# Side-chain replacements in a minibinder against cytochrome c oxidase assembly factor 5

A protein surface that mixes hydrocarbon with charged groups and exposed backbone poses a double problem: a binder must shield the nonpolar parts from water without stranding the polar ones. The largely helical site considered here, on cytochrome c oxidase assembly factor 5 from Mucoromycota, presented such a mixture.

Target sequence, possibly one domain of the protein: MPSSCKEIRQELIDCMLKSKCVLKGNTIKECFQSEHKDDVPEECHSIRKSFAECRRGMIDPRMRFRGNKTQ

Starting minibinder, 93 residues: SYRAEAREITRRYAAALERASSPGEREAVLDAFGAELGALAERVRAISPALVRVALDAALEVAKRIESPRLREMMERVVRTLMLQHDLDNMHQ

Structure prediction before any mutation:
């Protein structure tokens, strides 16, 4: 059960590693475009939404450089 | 070149993985491979983010030639993990 954005990020990576889209050589950005929708399992889309929400709740993109010290 | 470096790192760790005789040794080899290839990827990203995928593709080419299907899958997973990490960093989610 994920408890941080890093854990959700890893869940997303693990899910995408098994997808037809990634195995065909596409980038994650390409995989989330509508033309590749059938090659990405629905659970990966759910995890992506969770990751995006985690990022919005912890780190605003405009504020990332101010507070992003954990990597 | 960065492609040549990526290939050499991958060949070296593929050989080490083949020599490993226990699950713990294989895990240590894979961790070291991920760390060294990841360090190369970070150096390449500092120069040009577009070149990171090029270098990692070269590593993947080498990994795909490993004869043992099990060892091949282990090495490919490490390389693809780095590719996806790079992709997520570039998506700016």
């Amino acid at each position: 059960m994920p408890s941080s954005c890093k854990e959700i990020r890893q869940e997303l990576i693990d899910c995408m590693l098994k997808s037809k889209c990634v195995l065909k050589g596409n980038t994650i950005k390409e995989c989330f475009q509508s033309e590749h929708k059938d090659d990405v399992p629905e659970e990966c889309h759910s995890i992506r939404k969770s990751f995006a929400e985690c990022r919005r709740g912890m780190i605003d993109p405009r504020m990332r450089f101010r507070g992003n010290k954990t990597q | 070149s960065y492609r040549a470096e990526a290939r050499e790192i991958t060949r070296r760790y593929a050989a080490a993985l083949e020599r490993a005789s226990s699950p713990g040794e294989r895990e240590a080899v894979l961790d070291a491979f991920g760390a060294e290839l990841g360090a190369l990827a970070e150096r390449v990203r500092a120069i040009s983010p577009a070149l990171v995928r090029v270098a990692l593709d070269a590593a993947l080419e080498v990994a795909k030639r490993i004869e043992s299907p099990r060892l091949r899958e282990m090495m490919e997973r490490v390389v693809r993990t780095l590719m996806l990490q790079h992709d997520l960093d570039n998506m700016h989610q």

All structures and outcomes were computed rather than measured, with effects on binding inferred from the modelled interfaces. Each round made one replacement in the binder and compared the variant with the parent, the best design up to that point.

## Round 1: R80F

Binder R80, in helix 4, only grazed target L17, V22 and L23. With phenylalanine there, the design ranked worse and was set aside. The ring rested against target L17 and V22, but binder D87 lost its packing against target T27, which may have outweighed the added nonpolar contact.

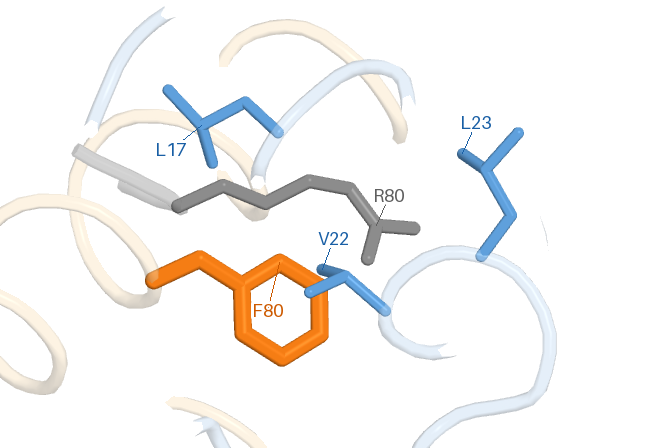
R80F beside target L17, V22 and L23, with the old side chain gray, the new one orange and target residues blue. The close-ups each come from a single predicted structure, whose polar contacts are dashed; the description keeps to bonds found in a majority of the models.

## Round 2: R53H

From helix 3, binder R53 hydrogen-bonded to the backbone of G25 in a target loop. Replacement by histidine gave a predicted loss, so arginine stayed. The variant could not be placed confidently on the target, leaving the cause uncertain, although histidine may have been too short to reach the loop.

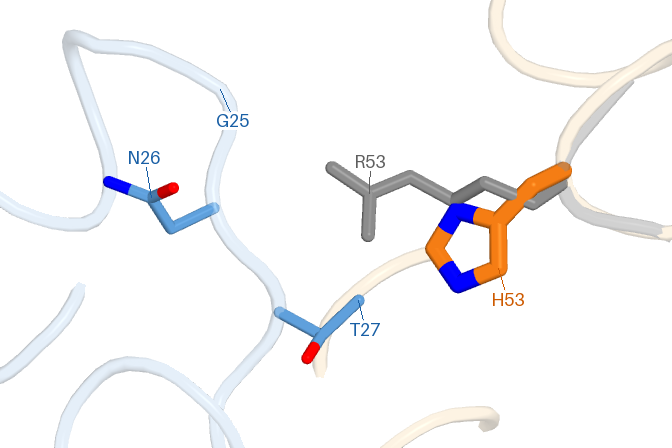
R53H laid onto the parent's pose, with target G25, N26 and T27.

## Round 3: L84V

Binder L84, in helix 4, nestled among target I13, M16, L17, V22 and I28. The valine variant underperformed in silico and was dropped. It retained target I13, L17 and I28 but no longer reached M16 or V22, suggesting that the shorter side chain underfilled this hydrophobic patch.

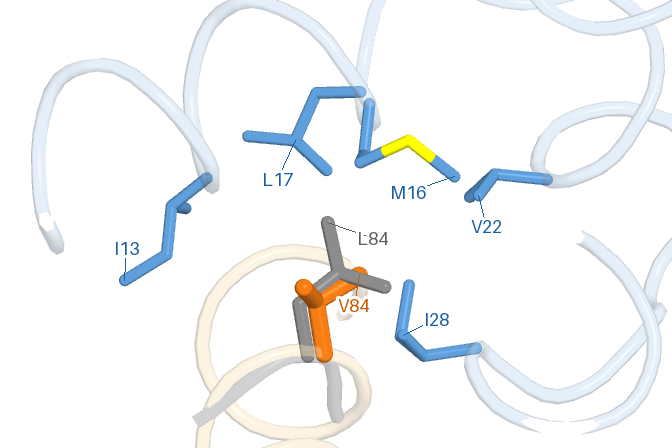
L84V among target I13, M16, L17, V22 and I28.

## Round 4: H92Y

H92, in the binder's C-terminal loop, had no persistent contact with the target. Tyrosine produced a large predicted gain, and this variant became the parent. Y92 lay against target F51 and R55 and formed a backbone hydrogen bond with R55. Aromatic rings pair well with both phenyl and guanidinium groups, so tyrosine probably anchored a previously loose end.

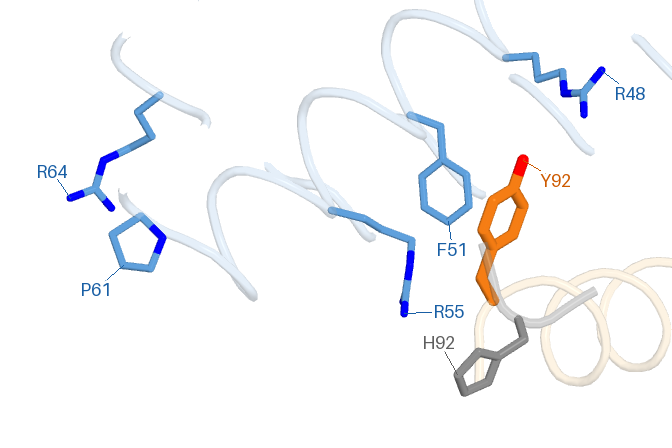
H92Y with target R48, F51, R55, P61 and R64.

## Round 5: Y92S

Serine next replaced binder Y92, the partner of target F51 and R55. The change was predicted to be severely damaging, and tyrosine was retained. Serine merely brushed R55, without the backbone hydrogen bond, which suggested that the ring had helped position the main chain.

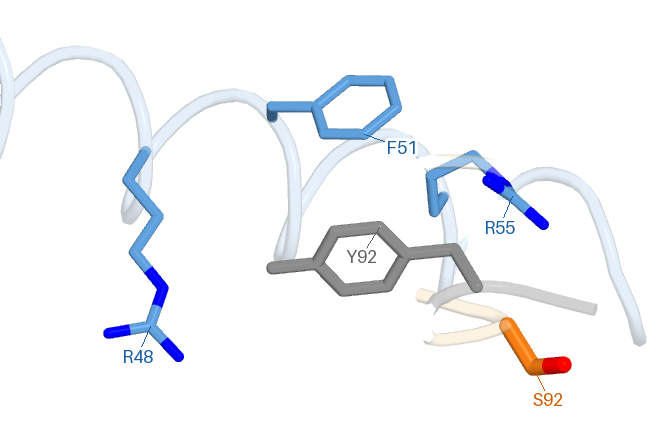
Y92S with target R48, F51 and R55.

## Round 6: M91F

In the parent, M91 of helix 4 contacted target I28, K29 and F32. Phenylalanine ranked far worse and was not adopted. It kept target K29 and F32 but lost I28, while binder Y92 gained contact with target A52. A rigid ring presumably followed this surface less well than flexible methionine.

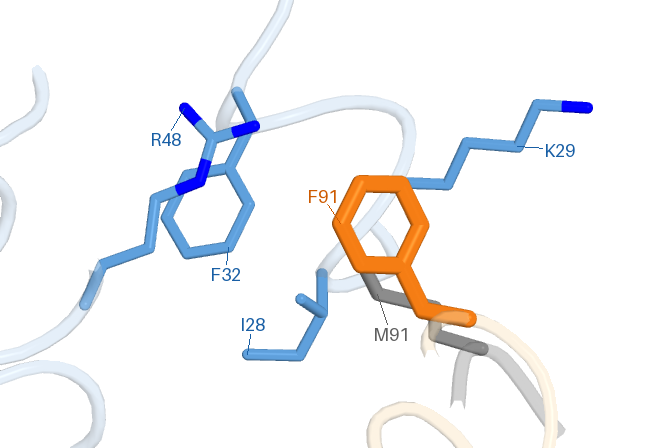
M91F with target I28, K29, F32 and R48.

## Round 7: Y92W

Binder Y92, which leaned on target F51 and R55, was enlarged to tryptophan. A large predicted loss left the parent unchanged. The indole still touched both residues, but the backbone hydrogen bond to R55 disappeared. The bulkier ring may have displaced the loop; aromatic character alone was evidently insufficient.

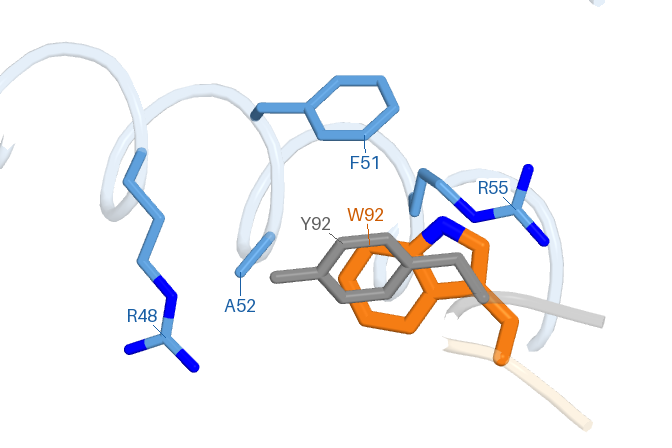
Y92W with target R48, F51, A52 and R55.

## Round 8: Q85N

Binder Q85, in helix 4, lay against target R9 and shared a backbone hydrogen bond with it. Asparagine, shorter by one methylene, outperformed it in silico, making H92Y/Q85N the parent. N85 preserved the backbone bond and exchanged the packing for a further hydrogen bond to R9, which now also contacted binder L88. The shorter amide probably held the arginine in a more favorable position.

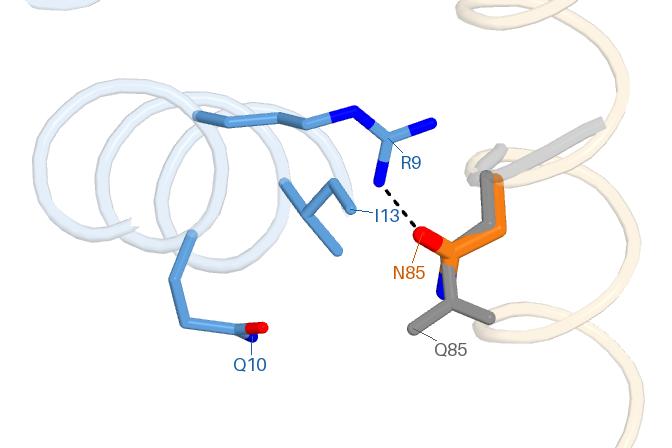
Q85N with target R9, Q10 and I13.

## Round 9: R53L

In this parent, binder R53 bonded to the backbone of target G25 and rested on T27. The leucine variant ranked far worse and was discarded. Only a glancing contact with T27 remained. As with histidine, the likely deficiency was the lack of a long hydrogen-bond donor.

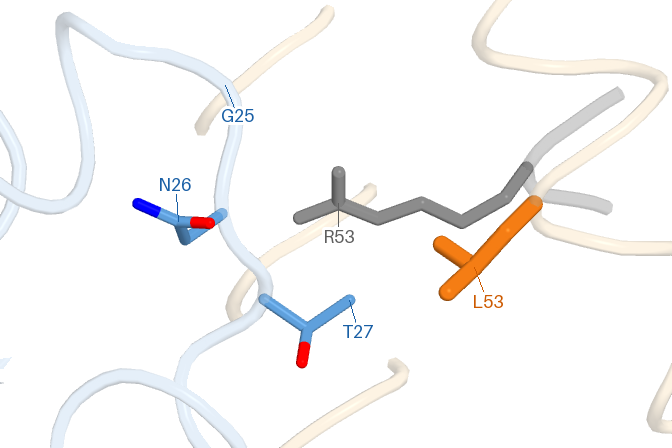
R53L with target G25, N26 and T27.

## Round 10: L17Y

The binder's own L17, in helix 1, made no lasting target contact. Tyrosine was predicted to be tolerated, with essentially no change in rank, and was not carried forward. It also stayed clear of the target, which probably explained its neutrality.

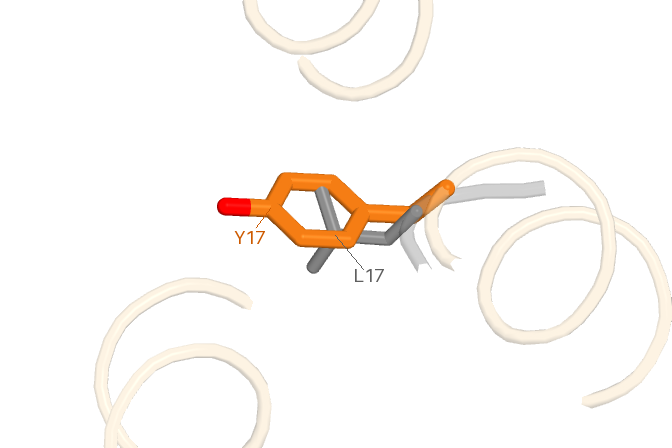
L17Y in the binder, with no target residue near enough to draw.

## Round 11: L84A

Binder L84, still surrounded by target I13, M16, L17, V22 and I28, was trimmed to alanine. The predicted loss was large, and leucine stayed. Alanine reached only I13 and I28. Binder D87 also lost its packing against target I28, although binder Y92 gained a hydrogen bond to target R48. Together with valine, this result pointed to a need for enough hydrocarbon to cover the patch.

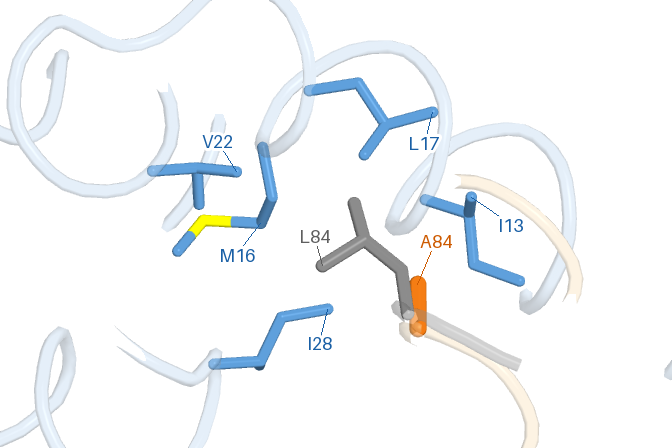
L84A among target I13, M16, L17, V22 and I28.

## Round 12: Y92Q

Glutamine took the place of binder Y92 opposite target F51 and R55. This variant underperformed the parent in silico and was not kept. It maintained packing against R55 but lost F51 and the backbone hydrogen bond, plausibly because an amide could not supply the ring's broad face.

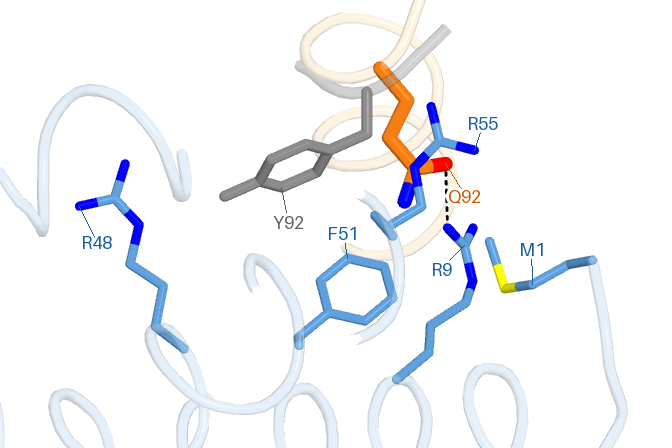
Y92Q with target M1, R9, R48, F51 and R55.

## Round 13: A28R

Binder A28, in helix 2, had no regular partner on the target. Arginine ranked about the same, so the parent stood. Despite its length and charge, it found no partner either, apparently being too far from the interface.

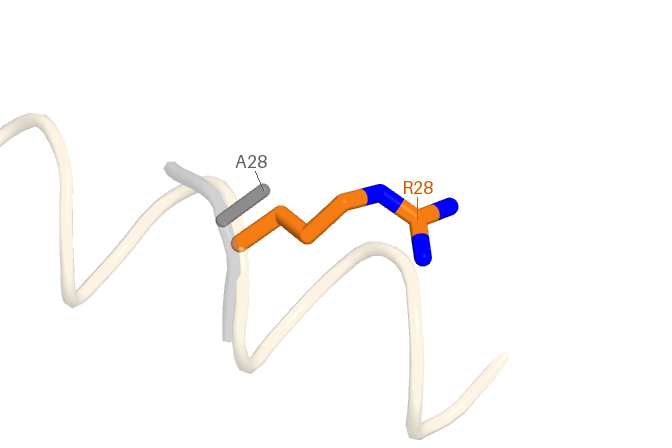
A28R in the binder, with no target residue within drawing range.

## Round 14: R70E

Binder R70 belonged to helix 4 but did not engage the target. Reversing its charge with glutamate was neutral in silico, and arginine was kept. E70 likewise formed no stable contact, suggesting that charge at this position mattered little to the interface.

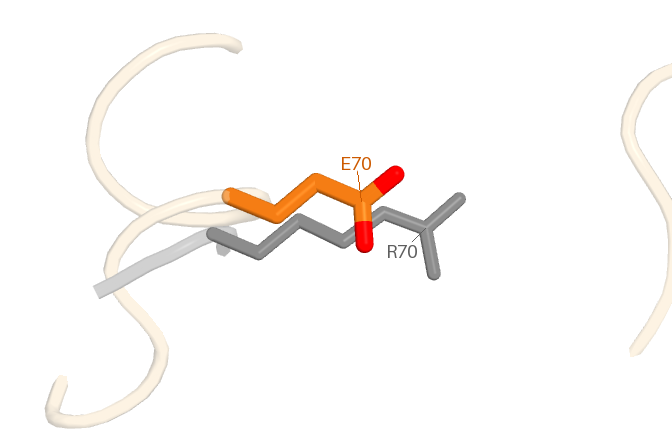
R70E in the binder, with no target residue close enough to appear.

## Round 15: D87Y

Binder D87, in helix 4, fitted against target T27 and I28 and hydrogen-bonded to the I28 backbone. Tyrosine was predicted to be highly damaging and was rejected. No reliable binding arrangement emerged, so its contacts were unknown. One possibility was that the ring crowded a spot where a compact carboxylate had accepted a bond from a backbone NH.

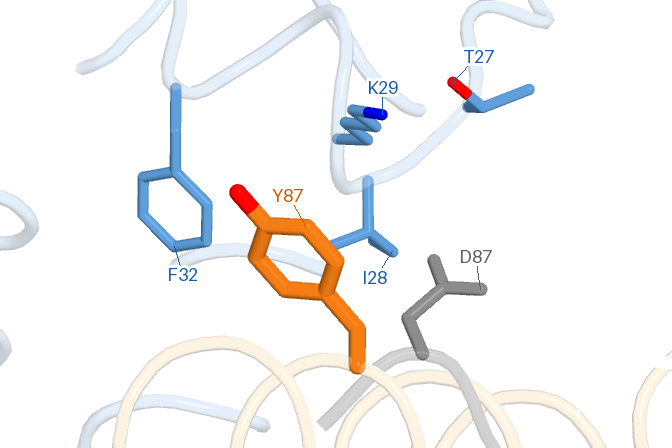
D87Y with target T27, I28, K29 and F32.

## Round 16: Y92N

Binder Y92, with its packing against target F51 and R55 and its backbone bond to R55, was replaced by asparagine. The variant ranked worse, and the parent was retained. Asparagine only skimmed R55, so loss of the tyrosine's interactions was again the likely cause. The contacts did not explain why it fared less poorly than serine or tryptophan.

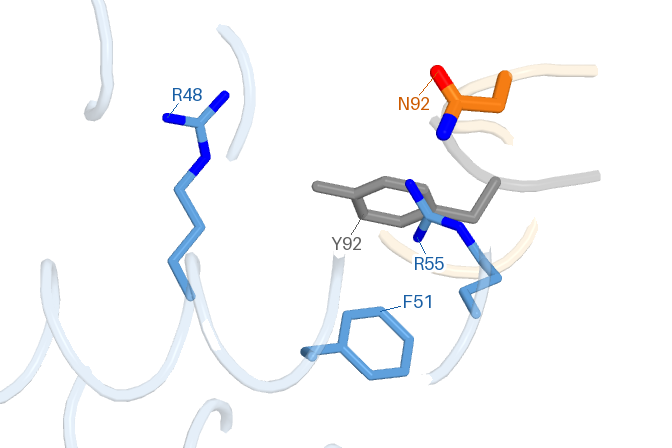
Y92N with target R48, F51 and R55.

## H92Y/Q85N and what the target favored

The best design overall carried H92Y/Q85N. It ranked far better than the start, and its interface was predicted with confidence.

Final sequence: SYRAEAREITRRYAAALERASSPGEREAVLDAFGAELGALAERVRAISPALVRVALDAALEVAKRIESPRLREMMERVVRTLMLNHDLDNMYQ

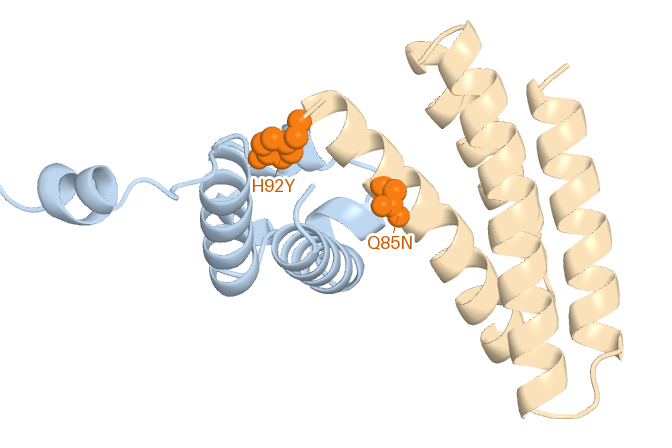
The final complex, with the target pale blue, the binder pale orange and the side chains of binder N85 and Y92 as orange spheres.

The predictions favored a nonpolar center on binder helix 4. Leucine at position 84 covered target I13, M16, L17, V22 and I28, while flexible methionine at 91 met target I28 and K29. Binder L88 contacted target R9, L12, I13 and I28, although it was never varied.

Around that center, the models preferred polar side chains of suitable reach: long arginine at binder position 53 for the target G25 backbone, compact aspartate at 87 for the target I28 backbone, and asparagine at 85 for target R9. Binder D89, also untested, formed a salt bridge with the same arginine. At binder position 92, only tyrosine among the residues tried combined packing against target F51 and R55 with a backbone hydrogen bond.

The predictions argued against shrinking binder L84, exchanging R53 for shorter residues, introducing the tested aromatic rings at 80, 87 or 91, and replacing Y92 with either tryptophan or a smaller polar residue. Replacements away from the interface, at binder positions 17, 28 and 70, offered no predicted advantage.